Mutations in an antibody Fv directed at a DUF952 domain-containing protein

Target, a DUF952 domain-containing protein from a Chloroflexota bacterium: MFHITTDADWARAQAEGAYSASTRELTLAQVGFVHCAFEEQVAGVANSFFRGVAKLVVLRISIDKLNAEVRYEDLEGGNVLFPHVYGPLNLDAVVAVMALPRGRDGTFTFTVAATS

Starting Fv: VH: EVQLQQSGTVLARPGASVKMSCEASGYSLLETLTHWVKQRPGQGLEWIGAINPKRDKTSYIQKFKGKAKLTAVTSTTSVYMELSSLTNEDSAVYYCTLPSISDALIYWGQGTLVTVSA VL: EIVLTQSPVTLSVTPGDSVSLSCRASRDISDDLHWFQQTSHESPRLLIKYANKLVSGIPSRFSGSGSGTDFTLSINSVETEDFGMYFCQQVTELPLTFGGGTKLEIK

In silico complex, binder last:
Amino acid sequence: MFHITTDADWARAQAEGAYSASTRELTLAQVGFVHCAFEEQVAGVANSFFRGVAKLVVLRISIDKLNAEVRYEDLEGGNVLFPHVYGPLNLDAVVAVMALPRGRDGTFTFTVAATS
Amino acid sequence: EVQLQQSGTVLARPGASVKMSCEASGYSLLETLTHWVKQRPGQGLEWIGAINPKRDKTSYIQKFKGKAKLTAVTSTTSVYMELSSLTNEDSAVYYCTLPSISDALIYWGQGTLVTVSA
Amino acid sequence: EIVLTQSPVTLSVTPGDSVSLSCRASRDISDDLHWFQQTSHESPRLLIKYANKLVSGIPSRFSGSGSGTDFTLSINSVETEDFGMYFCQQVTELPLTFGGGTKLEIK
Repeated sequence: MFHITTDADWARAQAEGAYSASTRELTLAQVGFVHCAFEEQVAGVANSFFRGVAKLVVLRISIDKLNAEVRYEDLEGGNVLFPHVYGPLNLDAVVAVMALPRGRDGTFTFTVAATS
Repeated sequence: EVQLQQSGTVLARPGASVKMSCEASGYSLLETLTHWVKQRPGQGLEWIGAINPKRDKTSYIQKFKGKAKLTAVTSTTSVYMELSSLTNEDSAVYYCTLPSISDALIYWGQGTLVTVSA
Repeated sequence: EIVLTQSPVTLSVTPGDSVSLSCRASRDISDDLHWFQQTSHESPRLLIKYANKLVSGIPSRFSGSGSGTDFTLSINSVETEDFGMYFCQQVTELPLTFGGGTKLEIK
């Protein structure tokens, strides 16, 4: 399971001991859940909602290690389920942090690569 | 365009209850929390509570527990707030607010004026 | 609950003056502070997100600064349309508390 955020929000989470944002400059307290994605959804979410945002990172999240409830929901009625985490992300559930650089055409692509 | 339309002005007597509505257009209330805010004349803003319409789950600041009740109908674009046991201290404008995931903006309804008088 | 304290309560200025409004949080909220403007009889509108991020469509004479517990809203060369109430709000945790407000009025 994956979550798109900024390097600043991730650095803050590491300093505070938990991640409490939701998506694109909204907090967990405002929205009620952390908006996550399956691997194949990451690029689409980034291109739809994060255009104009520099220095994105993608958190790889182990569902087995999460303290908060995960639900798979279609809240917009588009017949597409997204994972939503109903609480803060505990940091030990974040198993990788990956850069999501903007390409020269201004779009994002995402694939999970075998990296160290 | 996201718009929040609230129900009209209420004149009420002490001890009564009122129920007001907040209706969204251009956005689904199911996608995020709907928050409610009180403003007495010439006063600041007080956060009352929030509702997750999909899960019918509510949160309230302590002052408004038992005073305010938030509800939603999951098949509609509407959220409701009921105020009970009205006193003069409840005379205020009440706003619903919506943090939109699609554009990361915060939308406000036009407010509902409640006047409590003997 | 996080308490926000705004000062001054009232600020009287002449159009063209530059001003700063203060908001102080009872504990560290990092940059989770928003600024709202409310002019006569209207709903508040969002000016600044996350302490210093100007909302699209808001005039560039508005700016925000600060982090942690001390935050400032600045208006460079106040215009007549700017008179009204200004509120800070923290968005770190529920309840999403507001400051008491600063009234910006014509001198």

The site centred on the target loop T23 to T27 and the helical residues A29 to V31, flanked by R12, E69, R71, L75, E76 and Y86. Heavy- and light-chain residues carry the prefixes H: and L:, and target residues have none. Numbering is sequential along each chain rather than by an antibody scheme. All structures and effects reported here came from modelling and, though plausible, were not tested by experiment.

1. L:E93->V replaced a CDR-L3 glutamate that only grazed A29. The variant was predicted to bind worse than the starting design. It could not be placed reliably on the target, and so faint an original contact did not explain the loss.

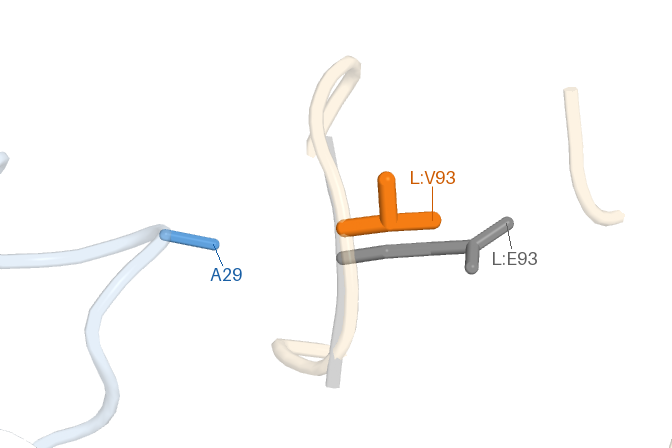
L:E93->V near A29, with the old side chain in gray, the new one in orange and target residues in blue. The close-ups each come from a single predicted structure, whose polar contacts are dashed; the description keeps to bonds found in a majority of the models.

2. H:L33->M altered a CDR-H1 leucine that packed against Q30, V31 and G32 and shared a backbone hydrogen bond with V31. The mutation was predicted to be neutral and was not kept. Methionine retained that bond and the packing on V31 and G32, but not on Q30, and L:Y50 lost its hydrogen bond to the L26 backbone. A flexible hydrophobic side chain of similar size apparently served about as well.

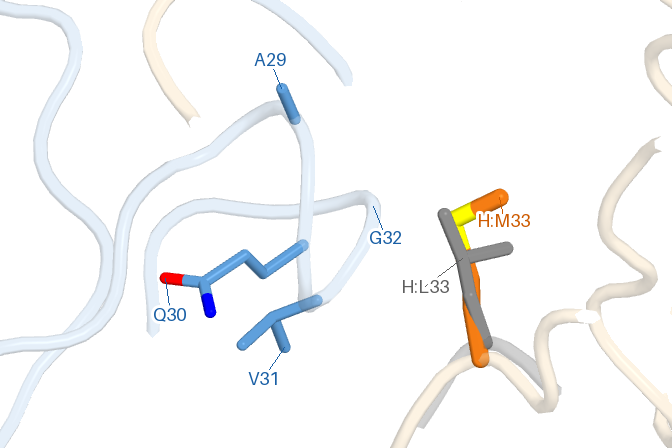
H:L33->M beside A29, Q30, V31 and G32.

3. H:E31->Q changed a CDR-H1 glutamate that rested on L75 and E76, close to the negative charge of the latter. Computed binding went up, and this variant became the running best. Glutamine touched the same residues, while contact with L26 passed from H:P99 to H:A104. The gain probably came from removing charge repulsion while preserving the shape of the side chain.

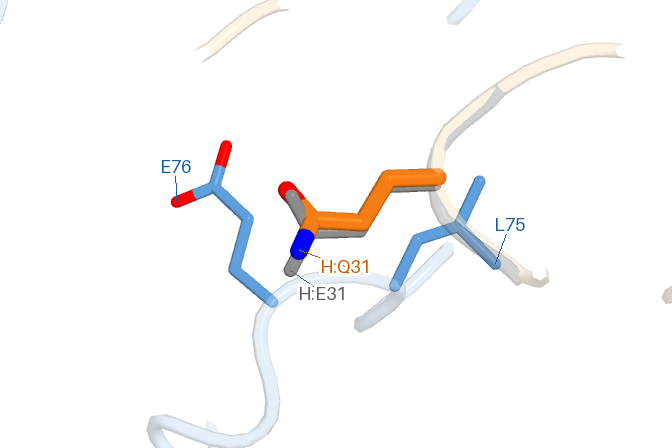
H:E31->Q beside L75 and E76.

4. L:V91->T modified a CDR-L3 valine that lay against T27 and Q30 and hydrogen-bonded to T27 through its backbone. Computed binding was essentially unchanged, and valine stayed. Threonine kept the bond and the Q30 contact, although packing on T27 lapsed, as did that of H:A104 on L26. Its valine-like shape likely made the added hydroxyl tolerable.

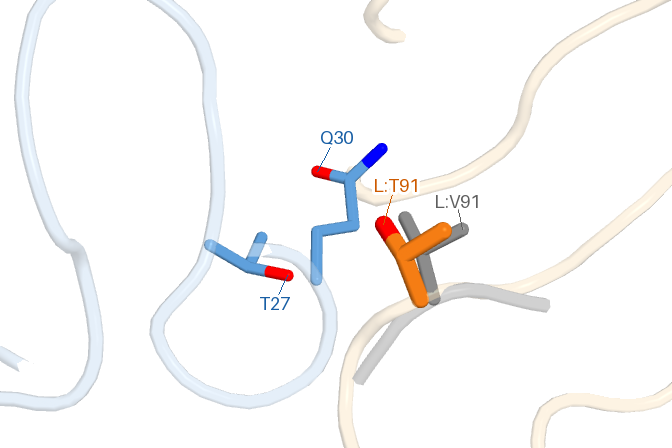
L:V91->T beside T27 and Q30.

5. H:L33->T returned to the leucine covering Q30, V31 and G32. This variant was expected to be a much weaker binder than the running best, and no dependable pose emerged. Since methionine had been tolerated, the position may need a longer nonpolar side chain than the short, polar, beta-branched threonine.

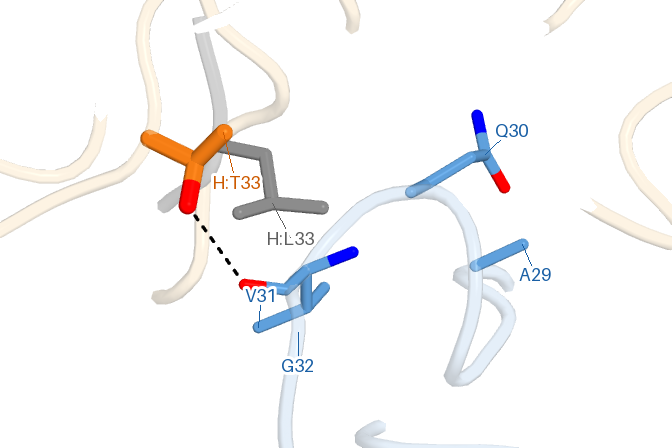
H:L33->T with A29, Q30, V31 and G32.

6. H:D103->G removed a CDR-H3 side chain that made only marginal contact with R24. The mutation was predicted to be strongly deleterious, leaving the complex without a well-defined arrangement. Direct contacts did not account for this. Glycine may have loosened the loop, or the aspartate may have supported its conformation.

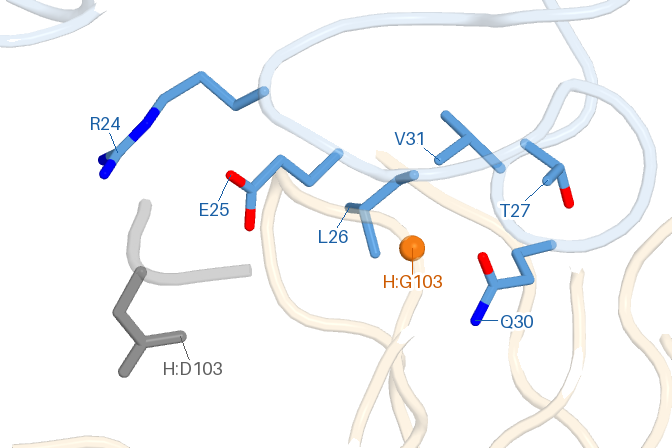
H:D103->G laid onto the earlier design's pose, with R24 to T27, Q30 and V31.

7. L:V91->Q again replaced the valine next to T27 and Q30. Computed binding fell sharply, and the model found no convincing pose. Given that threonine had been accepted, length seemed a likelier problem than polarity alone: glutamine may not have fitted a space suited to a small branched residue.

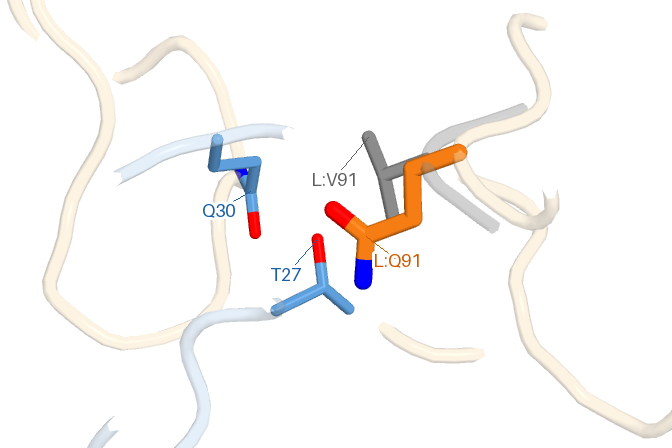
L:V91->Q laid onto the earlier design's pose, with T27 and Q30.

8. H:S102->K changed a CDR-H3 serine whose backbone hydrogen-bonded to R24. The variant was level with the running best by the score and was set aside. The bond persisted and H:I101 gained contact with L26, but lysine found no new partner. A main-chain interaction could presumably survive the exchange of side chains.

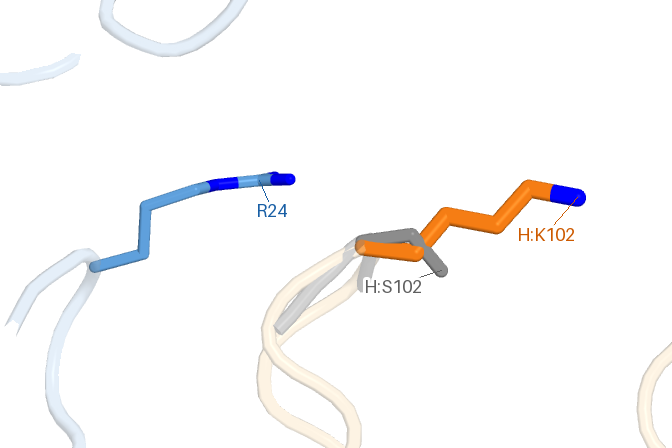
H:S102->K beside R24.

9. L:K53->W replaced a CDR-L2 lysine that formed a salt bridge with E25. The variant was predicted to bind worse. Tryptophan packed against E25 but offered no complementary charge, and that contact was probably a poor substitute for the ion pair.

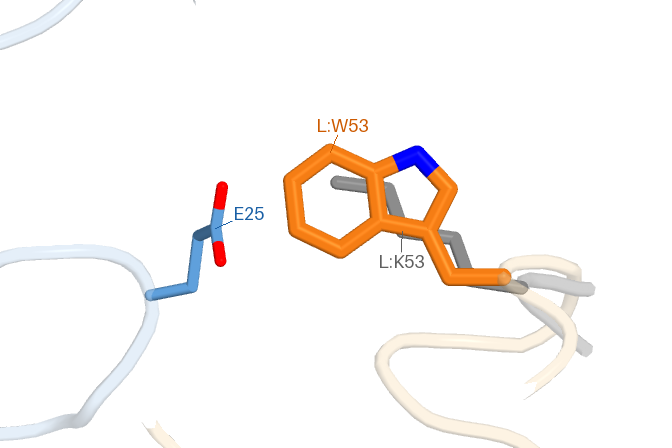
L:K53->W beside E25.

10. L:L96->K changed a CDR-L3 leucine that, in the running best, lightly touched A29 and Q30. It proved far inferior by the score, with no trustworthy pose. This position usually lies where the heavy and light domains meet, so a partly buried charge may have disturbed the floor of the binding site.

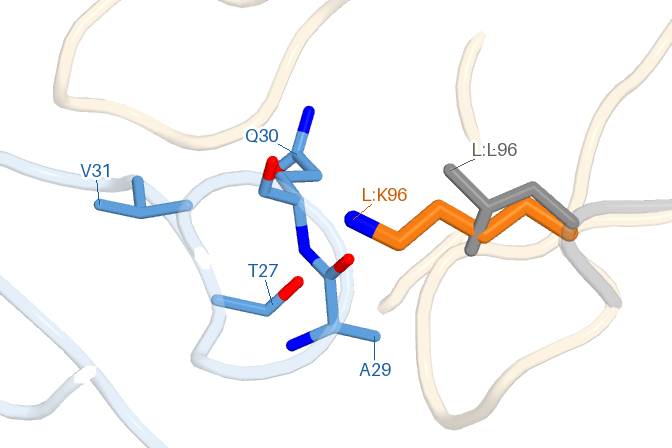
L:L96->K laid onto the earlier design's pose, with T27, A29, Q30 and V31.

11. L:L94->I altered the CDR-L3 leucine resting on A29. The mutation was predicted to make little difference and was not adopted. Isoleucine also rested on A29, suggesting that this small hydrophobic contact was indifferent to branching.

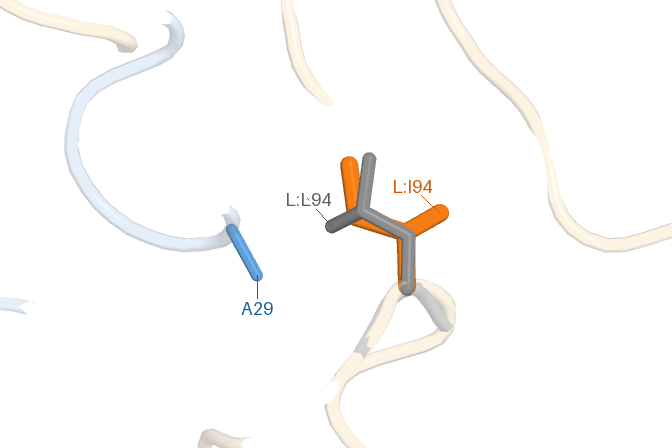
L:L94->I beside A29.

12. H:P99->I / H:I106->L / L:D31->P combined mutations in CDR-H3 and CDR-L1. H:P99 had packed on Q30, H:I106 had just brushed it, and L:D31 had formed a salt bridge with R12. Computed binding went down. H:I99 reached both L26 and Q30, H:L106 made no persistent contact, and L:P31 scarcely met R12. L:Y50 gained a hydrogen bond to Q30 but stopped packing on T27, while H:I101 left T23 and L:S30 left R12. A weaker hold on R12 may have contributed, although no single mutation could be blamed.

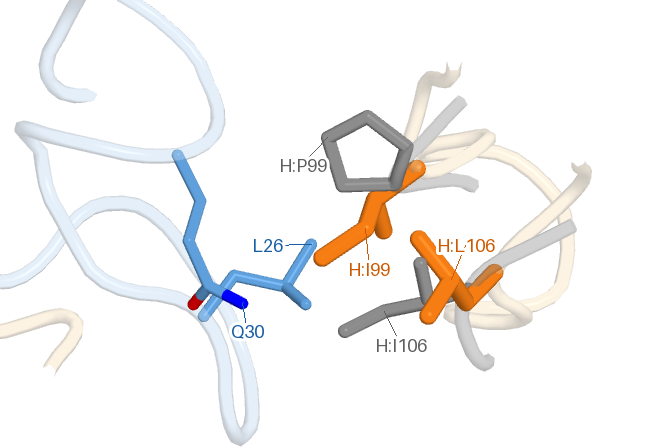
H:P99->I / H:I106->L with L26 and Q30.

13. H:S100->N enlarged a CDR-H3 serine at the fringe of L26. The variant was expected to be a weaker binder. Asparagine remained just as peripheral, and H:T32 and H:I101 actually gained packing on V31 and L26, respectively. The contacts therefore gave no explanation for the decline.

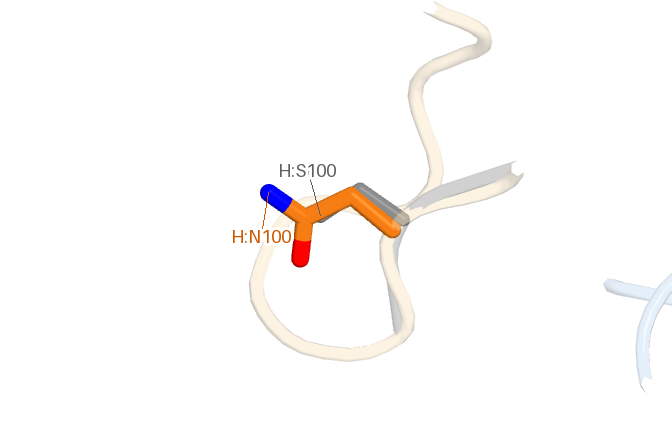
H:S100->N, with no target residue close enough to be drawn.

14. H:Q31->L / H:P99->V / L:Y50->V changed CDR-H1, CDR-H3 and CDR-L2 together. H:Q31 had touched L75 and E76, and H:P99 had touched Q30. L:Y50 had packed on E25 and T27 and hydrogen-bonded to the E25 backbone. The combination was predicted to bind better and became the running best. H:L31 lay against E73 and L75, H:V99 against L26, Q30 and V31, and L:V50 against E25 alone. H:T32 gained packing on V31 and F33, and L:H34 gained a hydrogen bond to Q30. Meanwhile H:L33 lost contact with Q30, H:K54 lost contact with L75, and the L:D31 salt bridge to R12 disappeared. Broader nonpolar packing may have outweighed these losses, but the individual contributions were not separated.

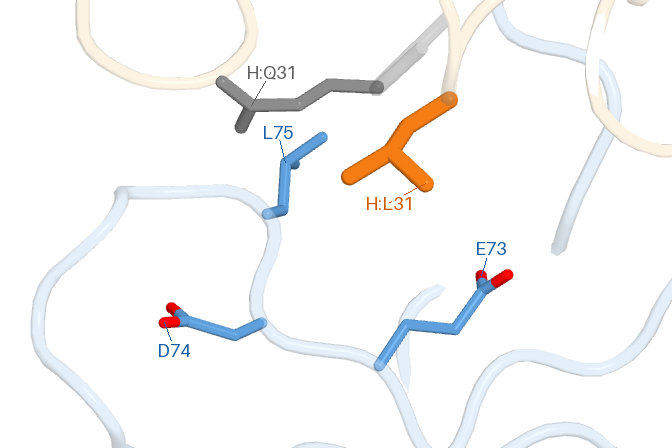
H:Q31->L with E73, D74 and L75, the old binder laid onto the new pose.

15. H:L31->I / H:I106->L / L:L94->F exchanged hydrophobic residues that had, respectively, packed on E73 and L75, grazed Q30 and rested on A29. Together the mutations were predicted to be neutral, and none was carried forward. H:I31 retained only L75, H:L106 had no lasting contact, and L:F94 stayed on A29. H:H35 gained a hydrogen bond to the A29 backbone but stopped packing on Q30, and H:T32 lost F33. These conservative changes may each have been minor, or may have offset one another.

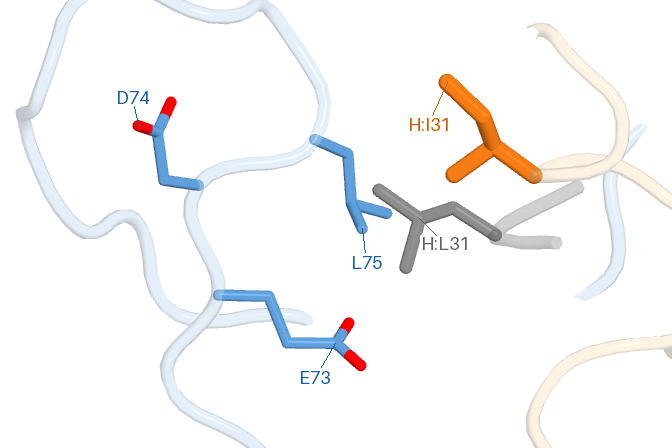
H:L31->I with E73, D74 and L75.

16. H:S102->L replaced the serine whose backbone bonded to R24. The variant was superior by the score and became the running best. Leucine preserved the bond and also packed on L75 and E76, while H:L31 gained contact with F33 and H:A104 with R24. Lysine had added no such packing, albeit in an earlier background, so the benefit likely came from a hydrophobic side chain meeting the L75 patch.

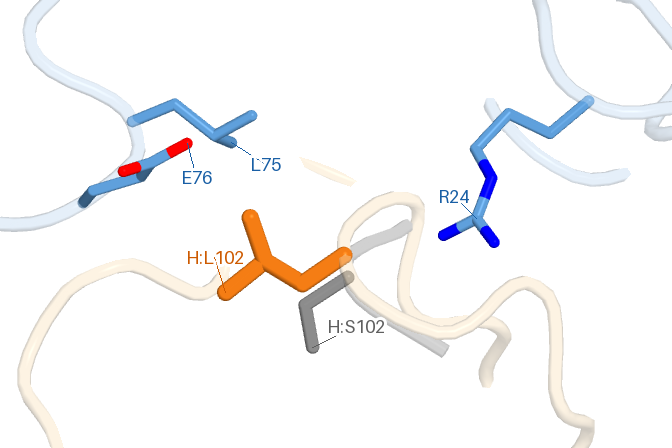
H:S102->L with R24, L75 and E76.

Variant 16 was the best overall and was predicted to bind far better than the starting design, with a confidently modelled interface. It differed from the start by H:E31->L / H:P99->V / H:S102->L / L:Y50->V.

Final Fv: VH: EVQLQQSGTVLARPGASVKMSCEASGYSLLLTLTHWVKQRPGQGLEWIGAINPKRDKTSYIQKFKGKAKLTAVTSTTSVYMELSSLTNEDSAVYYCTLVSILDALIYWGQGTLVTVSA VL: EIVLTQSPVTLSVTPGDSVSLSCRASRDISDDLHWFQQTSHESPRLLIKVANKLVSGIPSRFSGSGSGTDFTLSINSVETEDFGMYFCQQVTELPLTFGGGTKLEIK

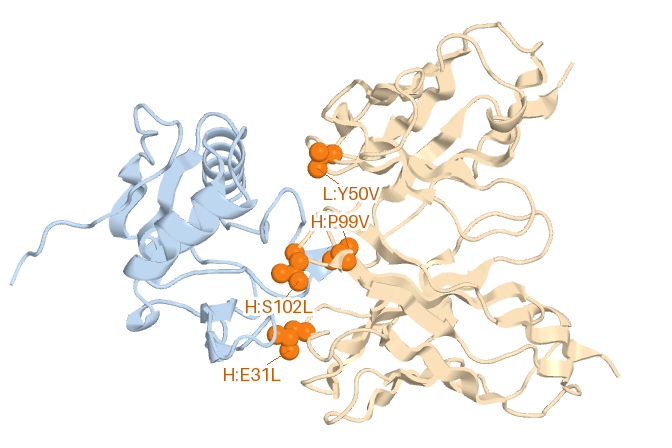
The final complex, with the target in pale blue, the binder in pale orange and side chains that differ from the start as orange spheres.

The predictions favored hydrophobic coverage of L26, V31, F33 and L75, supplied by H:L31, H:V99, H:I101 and H:L102 with help from H:T32. They preferred an uncharged residue at H:31 and leucine at H:102, whereas the leucine at H:31 and the valines at H:99 and L:50 were supported only as a set. Leucine or methionine suited H:33, valine or threonine suited L:91, and L:94 accepted several hydrophobic residues against A29.

Polar contacts anchored this packing in the model. The backbones of H:33, H:102 and L:91 bonded to V31, R24 and T27, respectively, and H:H35 and L:H34 bonded to Q30. Salt bridges joined L:K53 to E25, L:D32 to R12 and H:R55 to E69, though only the first was probed by mutation. The predictions argued against a negative charge beside E76, tryptophan in place of L:K53, threonine at H:33, glutamine at L:91 and lysine at L:96. They also favored keeping H:S100, H:D103 and L:E93, whose replacements lowered computed binding even though these residues hardly met the target.